# Side-chain swaps in a nanobody against a fungal stress-response barrel protein

The target is a stress-response A/B barrel domain-containing protein from the fungal group Dikarya, and the sequence shown may be just one domain of it.

Target sequence: MSILHIVMFQFKPSISTTQIHNICTNMLSLSQKCLHPESQQPYVKSYGGGKDTSPEGLQGGLTHAFISEFQSEEDRTYYLQRDPAHLAFVASLDGVVEQVRVMDFESGKF

Starting binder, a 120-residue nanobody: QVQLQESGGGLVQPGGSLRLSCTASESISSLSIIGWYRQISGKERELVARILKVLNRIDYSDSVKGRFTITRDNTKNTVYLQMNSLKRGDTAVYYCNAFRLRNGIYSDIWGQGTQVTVSS

Co-folded model of the target and the binder:
Amino acid sequence: MSILHIVMFQFKPSISTTQIHNICTNMLSLSQKCLHPESQQPYVKSYGGGKDTSPEGLQGGLTHAFISEFQSEEDRTYYLQRDPAHLAFVASLDGVVEQVRVMDFESGKF
Amino acid sequence: QVQLQESGGGLVQPGGSLRLSCTASESISSLSIIGWYRQISGKERELVARILKVLNRIDYSDSVKGRFTITRDNTKNTVYLQMNSLKRGDTAVYYCNAFRLRNGIYSDIWGQGTQVTVSS
Repeated sequence: MSILHIVMFQFKPSISTTQIHNICTNMLSLSQKCLHPESQQPYVKSYGGGKDTSPEGLQGGLTHAFISEFQSEEDRTYYLQRDPAHLAFVASLDGVVEQVRVMDFESGKF
Repeated sequence: QVQLQESGGGLVQPGGSLRLSCTASESISSLSIIGWYRQISGKERELVARILKVLNRIDYSDSVKGRFTITRDNTKNTVYLQMNSLKRGDTAVYYCNAFRLRNGIYSDIWGQGTQVTVSS
């Protein structure tokens, strides 16, 4: 059972383009920095992320999106609650983001 | 360096209530993530409740939802855990925990813990 994890950001207007780039690079780096507590191997798969280019105008103010995948609910629970690389990243967003949206799903389950 | 001091633990009967307090040595408004974990004897520490300031979100573990409430009082520099309808399974050492990133330095800060015992 795998779980797709979508995260979207809107950054505060005061945040520079360089700072946004660094935050996005750090978000992508989590796939390498987040290590499973037992195997000490990466356990979060990244499908990348980037700045929105949709012409439809349905973004609701969000500007950047990232897609990750967990192989189990246990891996997601560890990521969200205990993983030090992930928690440090979350702490680094203080004062930086205007909004965050997150959706998790299993493909084909409605 | 930030220090966290817990208080309010003790012995309580099933169905009773306790309020835990966690006072920080500096302003809790500067702490990006602050909350409570517990360690039930023979188990790993598990999340109970936490405030994620940057996400404007409060997380509760499923086992405590509807019974426990986390709040913060920035003027008293304190985070509270109100524990209602306590069960024998809530017996644990409860730890205050905070995460801070300042000047590029990540800090994972733990209190010393306070014992909560639910017994008749």

The site considered here runs from a helical stretch of the target, Leu80 to Leu93, through a loop containing Asp94 and Val97, into a strand at Glu98 to Val100. Residues are numbered sequentially along each chain rather than by an antibody scheme, and the binder's variable loops are called CDR1, CDR2 and CDR3. All structures and binding outcomes here are computed, and none comes from an assay. The starting binder has no reliably predicted position on the target.

## Trial 1: Arg50Ile and Val54His

The variant with Arg50Ile and Val54His, both in CDR2, is predicted to bind worse than the starting design and is dropped. Neither binder docks convincingly, so contacts cannot explain the difference.

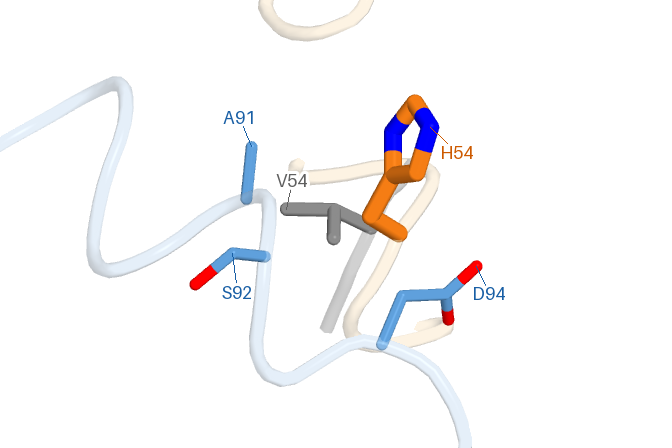
Val54His near target Ala91, Ser92 and Asp94, with the old binder laid onto the new pose; close-ups show old side chains in gray, new ones in orange and target residues in blue. Only one of the repeated predictions is pictured each time, with dashes for its possible hydrogen bonds; some don't hold up in repeat predictions, and the text doesn't count them.

## Trial 2: Leu101Asn and Tyr106Ile

With Leu101Asn and Tyr106Ile in CDR3, the binder's hold is expected to tighten greatly, and both swaps are kept. A well-defined complex now appears. Binder Asn101 hydrogen-bonds to the backbone of target Ala91, while Ile106 rests against target Ala88, Ala91 and Ser92. These small residues plausibly leave the helix open to an amide and a compact hydrophobic group, though neither swap can be credited alone.

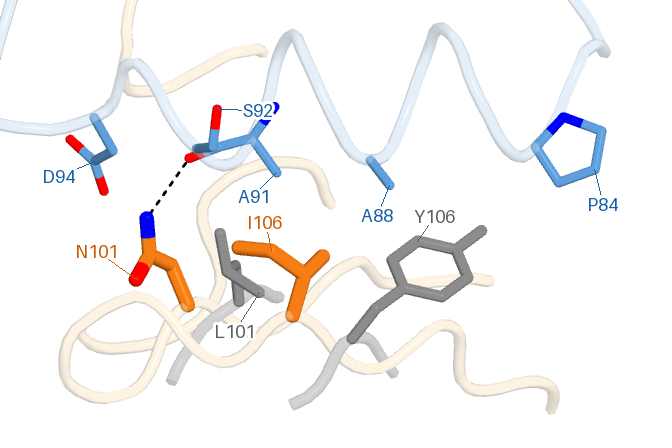
Leu101Asn and Tyr106Ile with target Pro84, Ala88, Ala91, Ser92 and Asp94.

## Trial 3: Ile33Phe and Phe99Tyr

For the Ile33Phe and Phe99Tyr variant, predicted affinity falls sharply relative to the best design so far. In CDR1, Phe33 covers target Leu87, Val90 and Ala91, as isoleucine does. In CDR3, Tyr99 retains target Leu87 and Ala91 but loses Ala88, and elsewhere binder Ser32 loses its hydrogen bond to target Asp94. Enlarging two side chains over the same patch may crowd it, and both swaps are discarded.

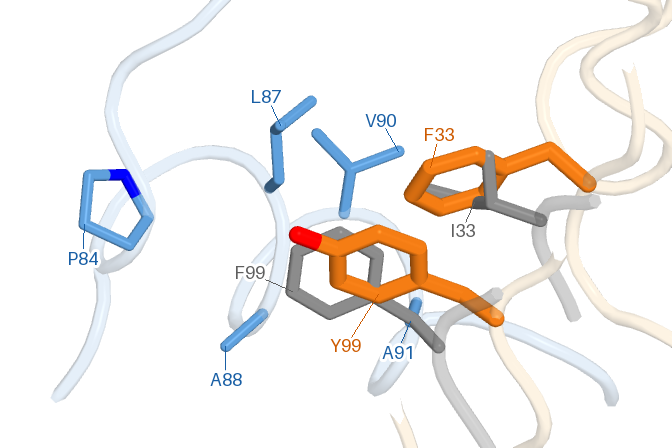
Phe99Tyr and Ile33Phe with target Pro84, Leu87, Ala88, Val90 and Ala91.

## Trial 4: Ser32Trp and Asn101Lys

The binder with Ser32Trp and Asn101Lys is predicted to underperform the best design so far by a wide margin, and is set aside. Binder Ser32 lies against target Ala91 and hydrogen-bonds to Asp94, while binder Asn101 bonds to the Ala91 backbone. With a bulky indole and a long cation in their places, no dependable pose remains, perhaps because one or both fit poorly so near the helix.

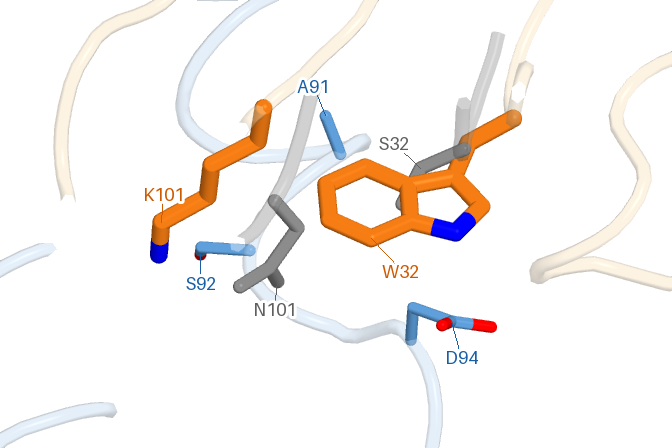
Ser32Trp and Asn101Lys with target Ala91, Ser92 and Asp94.

## Trial 5: Arg50Lys and Phe99Tyr

When Arg50Lys and Phe99Tyr are modelled, the complex is stabilized, and this variant becomes the best design so far. Binder Arg50 hydrogen-bonds to the backbone of target Leu80, whereas Lys50 reaches that of Gln81 as well. Backbone carbonyls are natural partners for a flexible cation. Tyr99 keeps target Leu87 and Ala88 but gives up Ala91. Since tyrosine is accommodated here, the loss in trial 3 probably reflects Phe33 or its pairing with Tyr99.

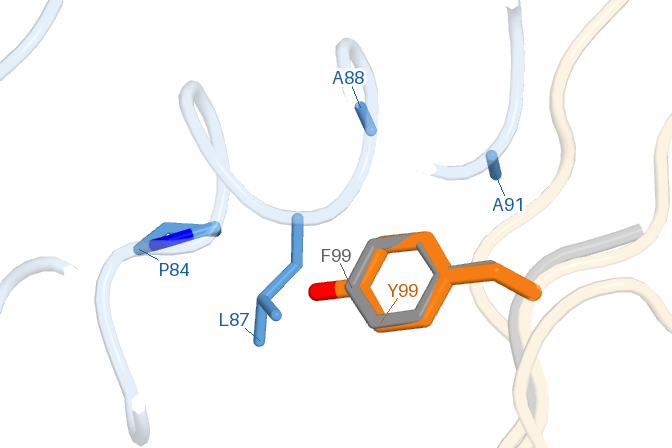
Phe99Tyr with target Pro84, Leu87, Ala88 and Ala91.

## Trial 6: Tyr99Phe and Asn101Leu

The computed verdict on Tyr99Phe and Asn101Leu is greatly reduced binding, so neither is retained. Either ring at binder position 99 contacts target Leu87 and Ala88. Leu101 touches target Ala91 and Ser92 but cannot reproduce asparagine's hydrogen bond to the backbone. Binder Ile106 also loses Ala91 and Ser92, and binder Ser32 loses its bond to Asp94. In this pose, Asn101 may help hold the neighbouring contacts in place.

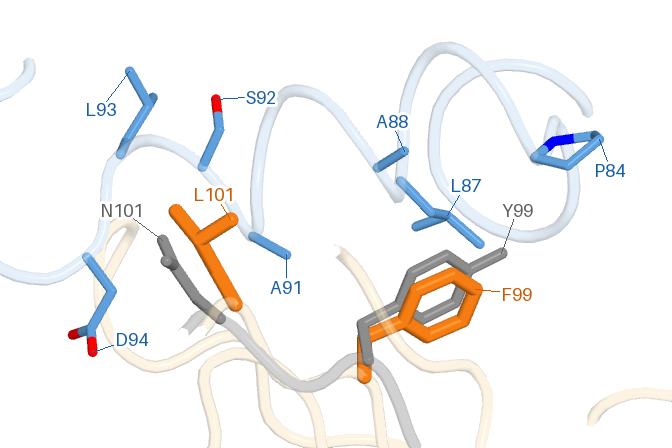
Tyr99Phe and Asn101Leu with target Pro84, Leu87, Ala88 and Ala91 to Asp94.

## Trial 7: Ser32Asp, Lys50Arg and Asn101Tyr

The variant combining Ser32Asp, Lys50Arg and Asn101Tyr is predicted to bind better and is carried forward. The binder shifts on the target. Asp32 keeps target Ala91 but leaves Asp94, as might be expected of like charges. Arg50 bonds only to the backbone of target Leu80, and Tyr101 lies against target Ala88 instead of bonding to Ala91.

Binder Ile33 loses its contacts with target Leu87, Val90 and Ala91, but others form: framework Tyr37 meets target Arg82, and CDR2 Lys53 and Leu55 meet target Asp94 and Val97, respectively. The gain may come from this broader footprint, and no single swap can be credited with it.

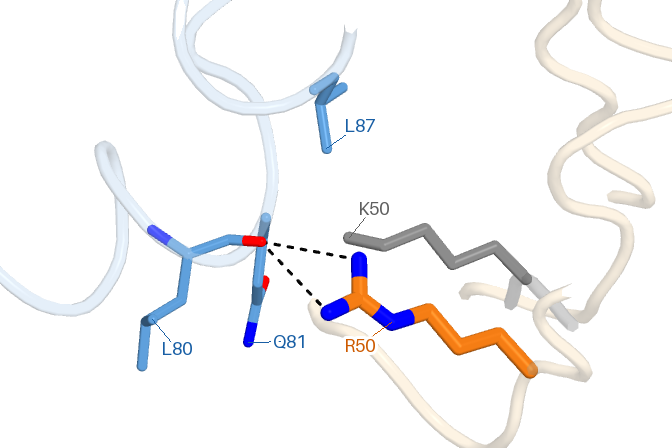
Lys50Arg with target Leu80, Gln81 and Leu87.

## Trial 8: Val54Lys and Ile106Tyr

Given Val54Lys and Ile106Tyr, the binder's hold is expected to loosen markedly, and both swaps are rejected. Binder Val54 sits against target Leu93 and Asp94, while Ile106 only grazes target Pro84. The variant has no trustworthy placement. Lysine might seem to suit Asp94, but it could also put a charge against hydrophobic Leu93. Tyr106, also present in the poorly docked starting design, is an equally possible cause.

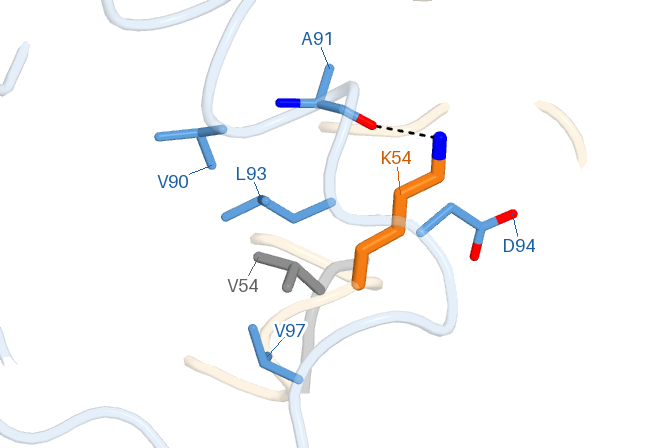
Val54Lys with target Val90, Ala91, Leu93, Asp94 and Val97.

## Trial 9: Lys53Arg and Leu55Trp

For the Lys53Arg and Leu55Trp variant, predicted affinity drops steeply, leaving the best design so far unchanged. Binder Arg53 preserves lysine's salt bridge to target Asp94. Binder Leu55 spans target Val97, Gln99 and Val100, whereas Trp55 trades Gln99 for Leu93. The large indole may fit the edge of the strand less well, although so modest a change in contacts hardly explains the size of the loss.

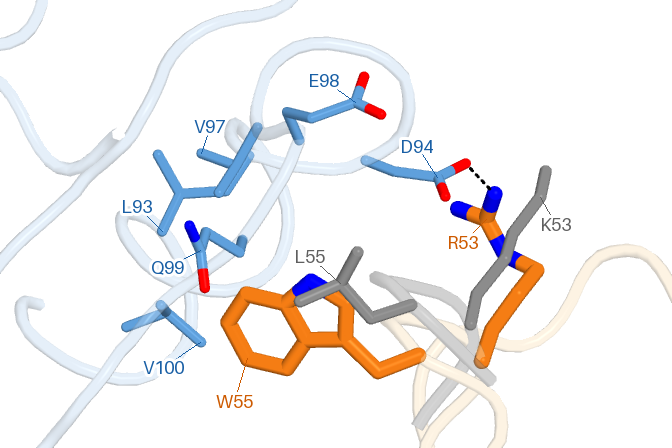
Leu55Trp and Lys53Arg with target Leu93, Asp94 and Val97 to Val100.

## Trial 10: Asp32Asn and Leu55Val

The binder with Asp32Asn and Leu55Val is predicted to fall far short of the best design so far, and is not kept. Binder Asp32 contacts target Ala91 and Leu55 reaches target Val97, Gln99 and Val100, but the variant finds no settled pose. Valine may be too short to reach the strand, which together with trial 9 would suggest a size preference at position 55. The lost charge at position 32 could also contribute.

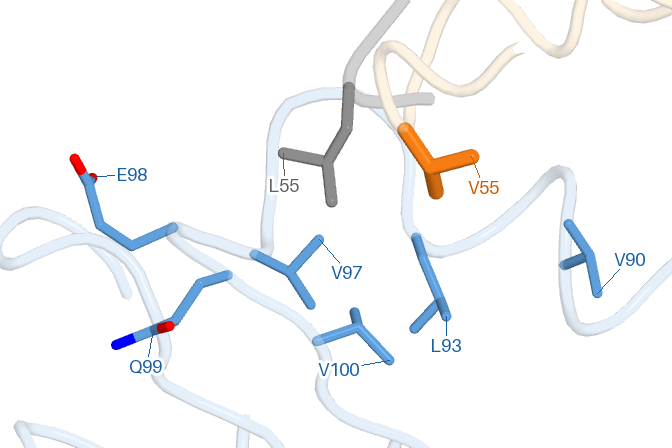
Leu55Val, with the variant laid onto the earlier design's pose, beside target Val90, Leu93 and Val97 to Val100.

## Trial 11: Tyr99Phe and Asn103Asp

Modelling Tyr99Phe and Asn103Asp stabilizes the complex, and both swaps enter the best design so far. Binder Tyr99 contacts target Leu87 and hydrogen-bonds to the Ala88 backbone; Phe99 gives up that bond and packs against both residues. Position 103, in CDR3, makes no lasting target contact before or after.

Elsewhere, binder Ile33 regains target Leu87, Ile106 gains Ala88, and Tyr37 bonds to the Gln81 backbone. Removing the hydroxyl may let the binder settle more closely, though an indirect effect of Asp103 cannot be excluded. Phe99 also features in trial 6, so its value appears to depend on its surroundings.

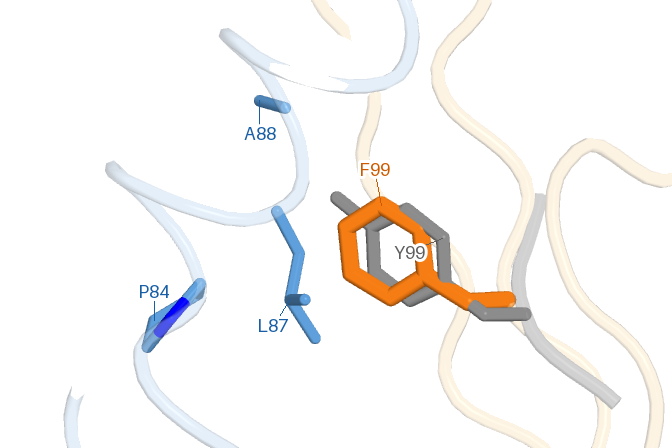
Tyr99Phe with target Pro84, Leu87 and Ala88.

## Trial 12: Arg50Ile and Phe99Val

The prediction for Arg50Ile and Phe99Val is much weaker binding, and the pair is discarded. No credible complex forms. Isoleucine cannot replace binder Arg50's hydrogen bond to the target Leu80 backbone, and valine offers far less surface than Phe99 for covering target Leu87 and Ala88. Either loss could be responsible.

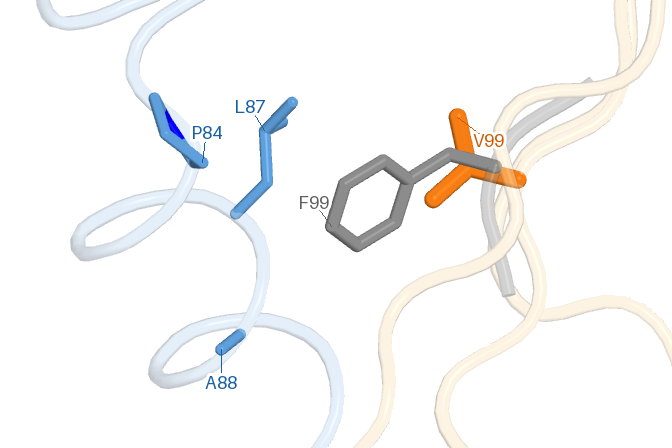
Phe99Val with target Pro84, Leu87 and Ala88.

## Trial 13: Asn97Glu and Tyr101Ile

The variant with Asn97Glu and Tyr101Ile is predicted to bind far worse and is dropped. Binder Asn97, at the base of CDR3, hydrogen-bonds to target Arg82, but Glu97 scarcely reaches it despite the complementary charge. Geometry may matter more than charge here. Ile101 contacts target Ala88 as tyrosine does, while binder Ile106 loses target Pro84.

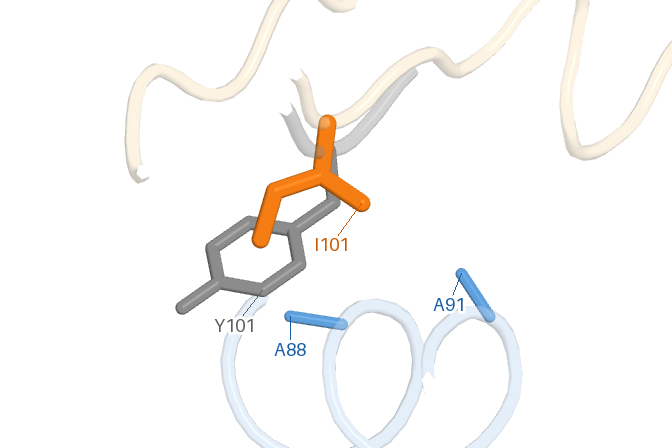
Tyr101Ile with target Ala88 and Ala91.

## Trial 14: Tyr101Leu, Arg102Glu and Ser107Glu

With Tyr101Leu, Arg102Glu and Ser107Glu, the binder's hold is expected to stay about the same, and the best design so far stands. Binder Leu101 keeps the contact with target Ala88, positions 102 and 107 remain without steady target contacts, and framework Leu47 gains a backbone hydrogen bond to target Gln81. The contrast with trial 6 suggests that, since the pose shifted, position 101 needs only to pack against the helix. It also casts more suspicion on Glu97 in trial 13, although isoleucine and leucine differ in shape.

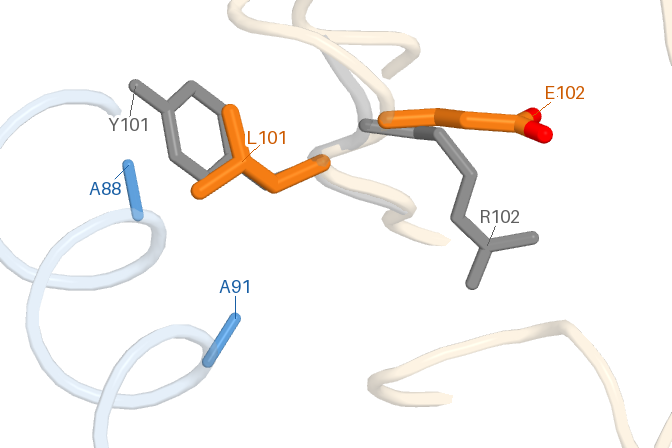
Tyr101Leu and Arg102Glu with target Ala88 and Ala91.

## Trial 15: Lys53Ser and Val54Leu

For the Lys53Ser and Val54Leu variant, predicted affinity declines severely, and neither swap is adopted. Binder Lys53 lies against target Asp94, and Val54 against Leu93 and Asp94; after the swaps, the binder's position is uncertain. Serine removes both reach and positive charge beside the acid, while leucine may be too long for the space that valine fills.

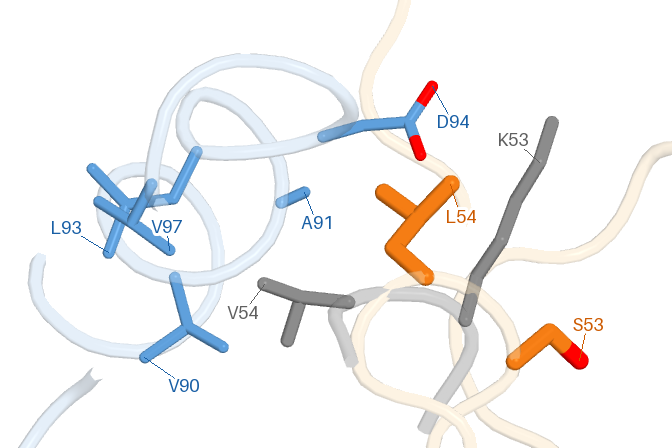
Val54Leu and Lys53Ser with target Val90, Ala91, Leu93, Asp94 and Val97.

## Trial 16: Asp32Ile, Ile33Leu and Asp108Trp

The binder with Asp32Ile, Ile33Leu and Asp108Trp is predicted to trail the best design so far badly, and is rejected. It has no well-defined pose. Tryptophan cannot form the salt bridge between CDR3 Asp108 and target Arg82, which is a plausible cause. However, the CDR1 swaps also alter the side chains meeting target Ala91 and Leu87, and their effects cannot be separated from it.

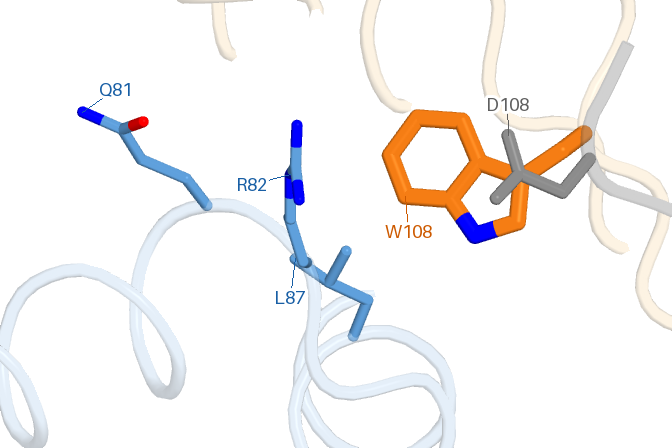
Asp108Trp with target Gln81, Arg82 and Leu87.

## The final design and what the target favors

The best design overall comes from trial 11. It differs from the start by Ser32Asp, Leu101Tyr, Asn103Asp and Tyr106Ile, has a confidently modelled interface, and is predicted to bind far better.

Final sequence: QVQLQESGGGLVQPGGSLRLSCTASESISSLDIIGWYRQISGKERELVARILKVLNRIDYSDSVKGRFTITRDNTKNTVYLQMNSLKRGDTAVYYCNAFRYRDGIISDIWGQGTQVTVSS

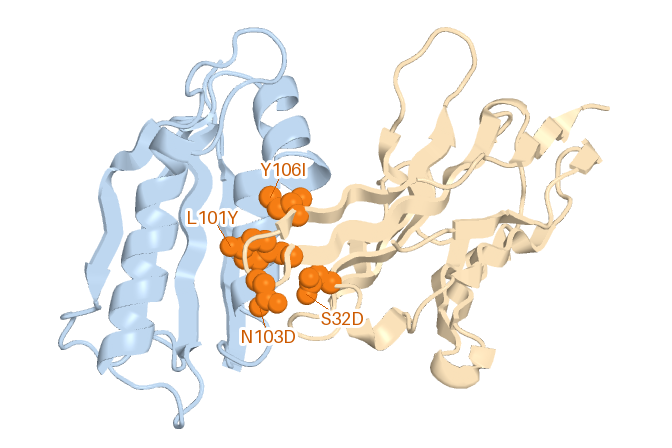
The whole final complex, with the target in pale blue, the binder in pale orange and the side chains that differ from the start as orange spheres.

The predictions favor a hydrophobic centre over target Pro84, Leu87 and Ala88. The binder supplies it with isoleucines at 33 and 106, an aromatic ring at 99, and tyrosine or leucine at 101, while the small Asp32 rests beside target Ala91.

On one flank, they favor polar partners. Binder Arg50 donates a hydrogen bond to the target Leu80 backbone, a role that lysine also fills in the earlier pose. Target Arg82 takes hydrogen bonds from binder Asn97 and Tyr37, a salt bridge from Asp108 and packing from framework Trp110, while Tyr37 and Leu47 engage target Gln81. On the other flank, they favor a long cation at binder position 53 beside target Asp94, valine at 54 against Leu93, and leucine at 55 along Val97, Gln99 and Val100.

The predictions argue against bulky aromatics at 32, 33, 55 and 106, shorter side chains at 53, 55 and 99, longer ones at 54 and 97, and hydrophobic replacements at 50 and 108. Because every trial combines swaps, these warnings describe the variants tested more firmly than any single residue. Binder positions 102, 103 and 107 make no steady contact with the target and appear the most open to variation.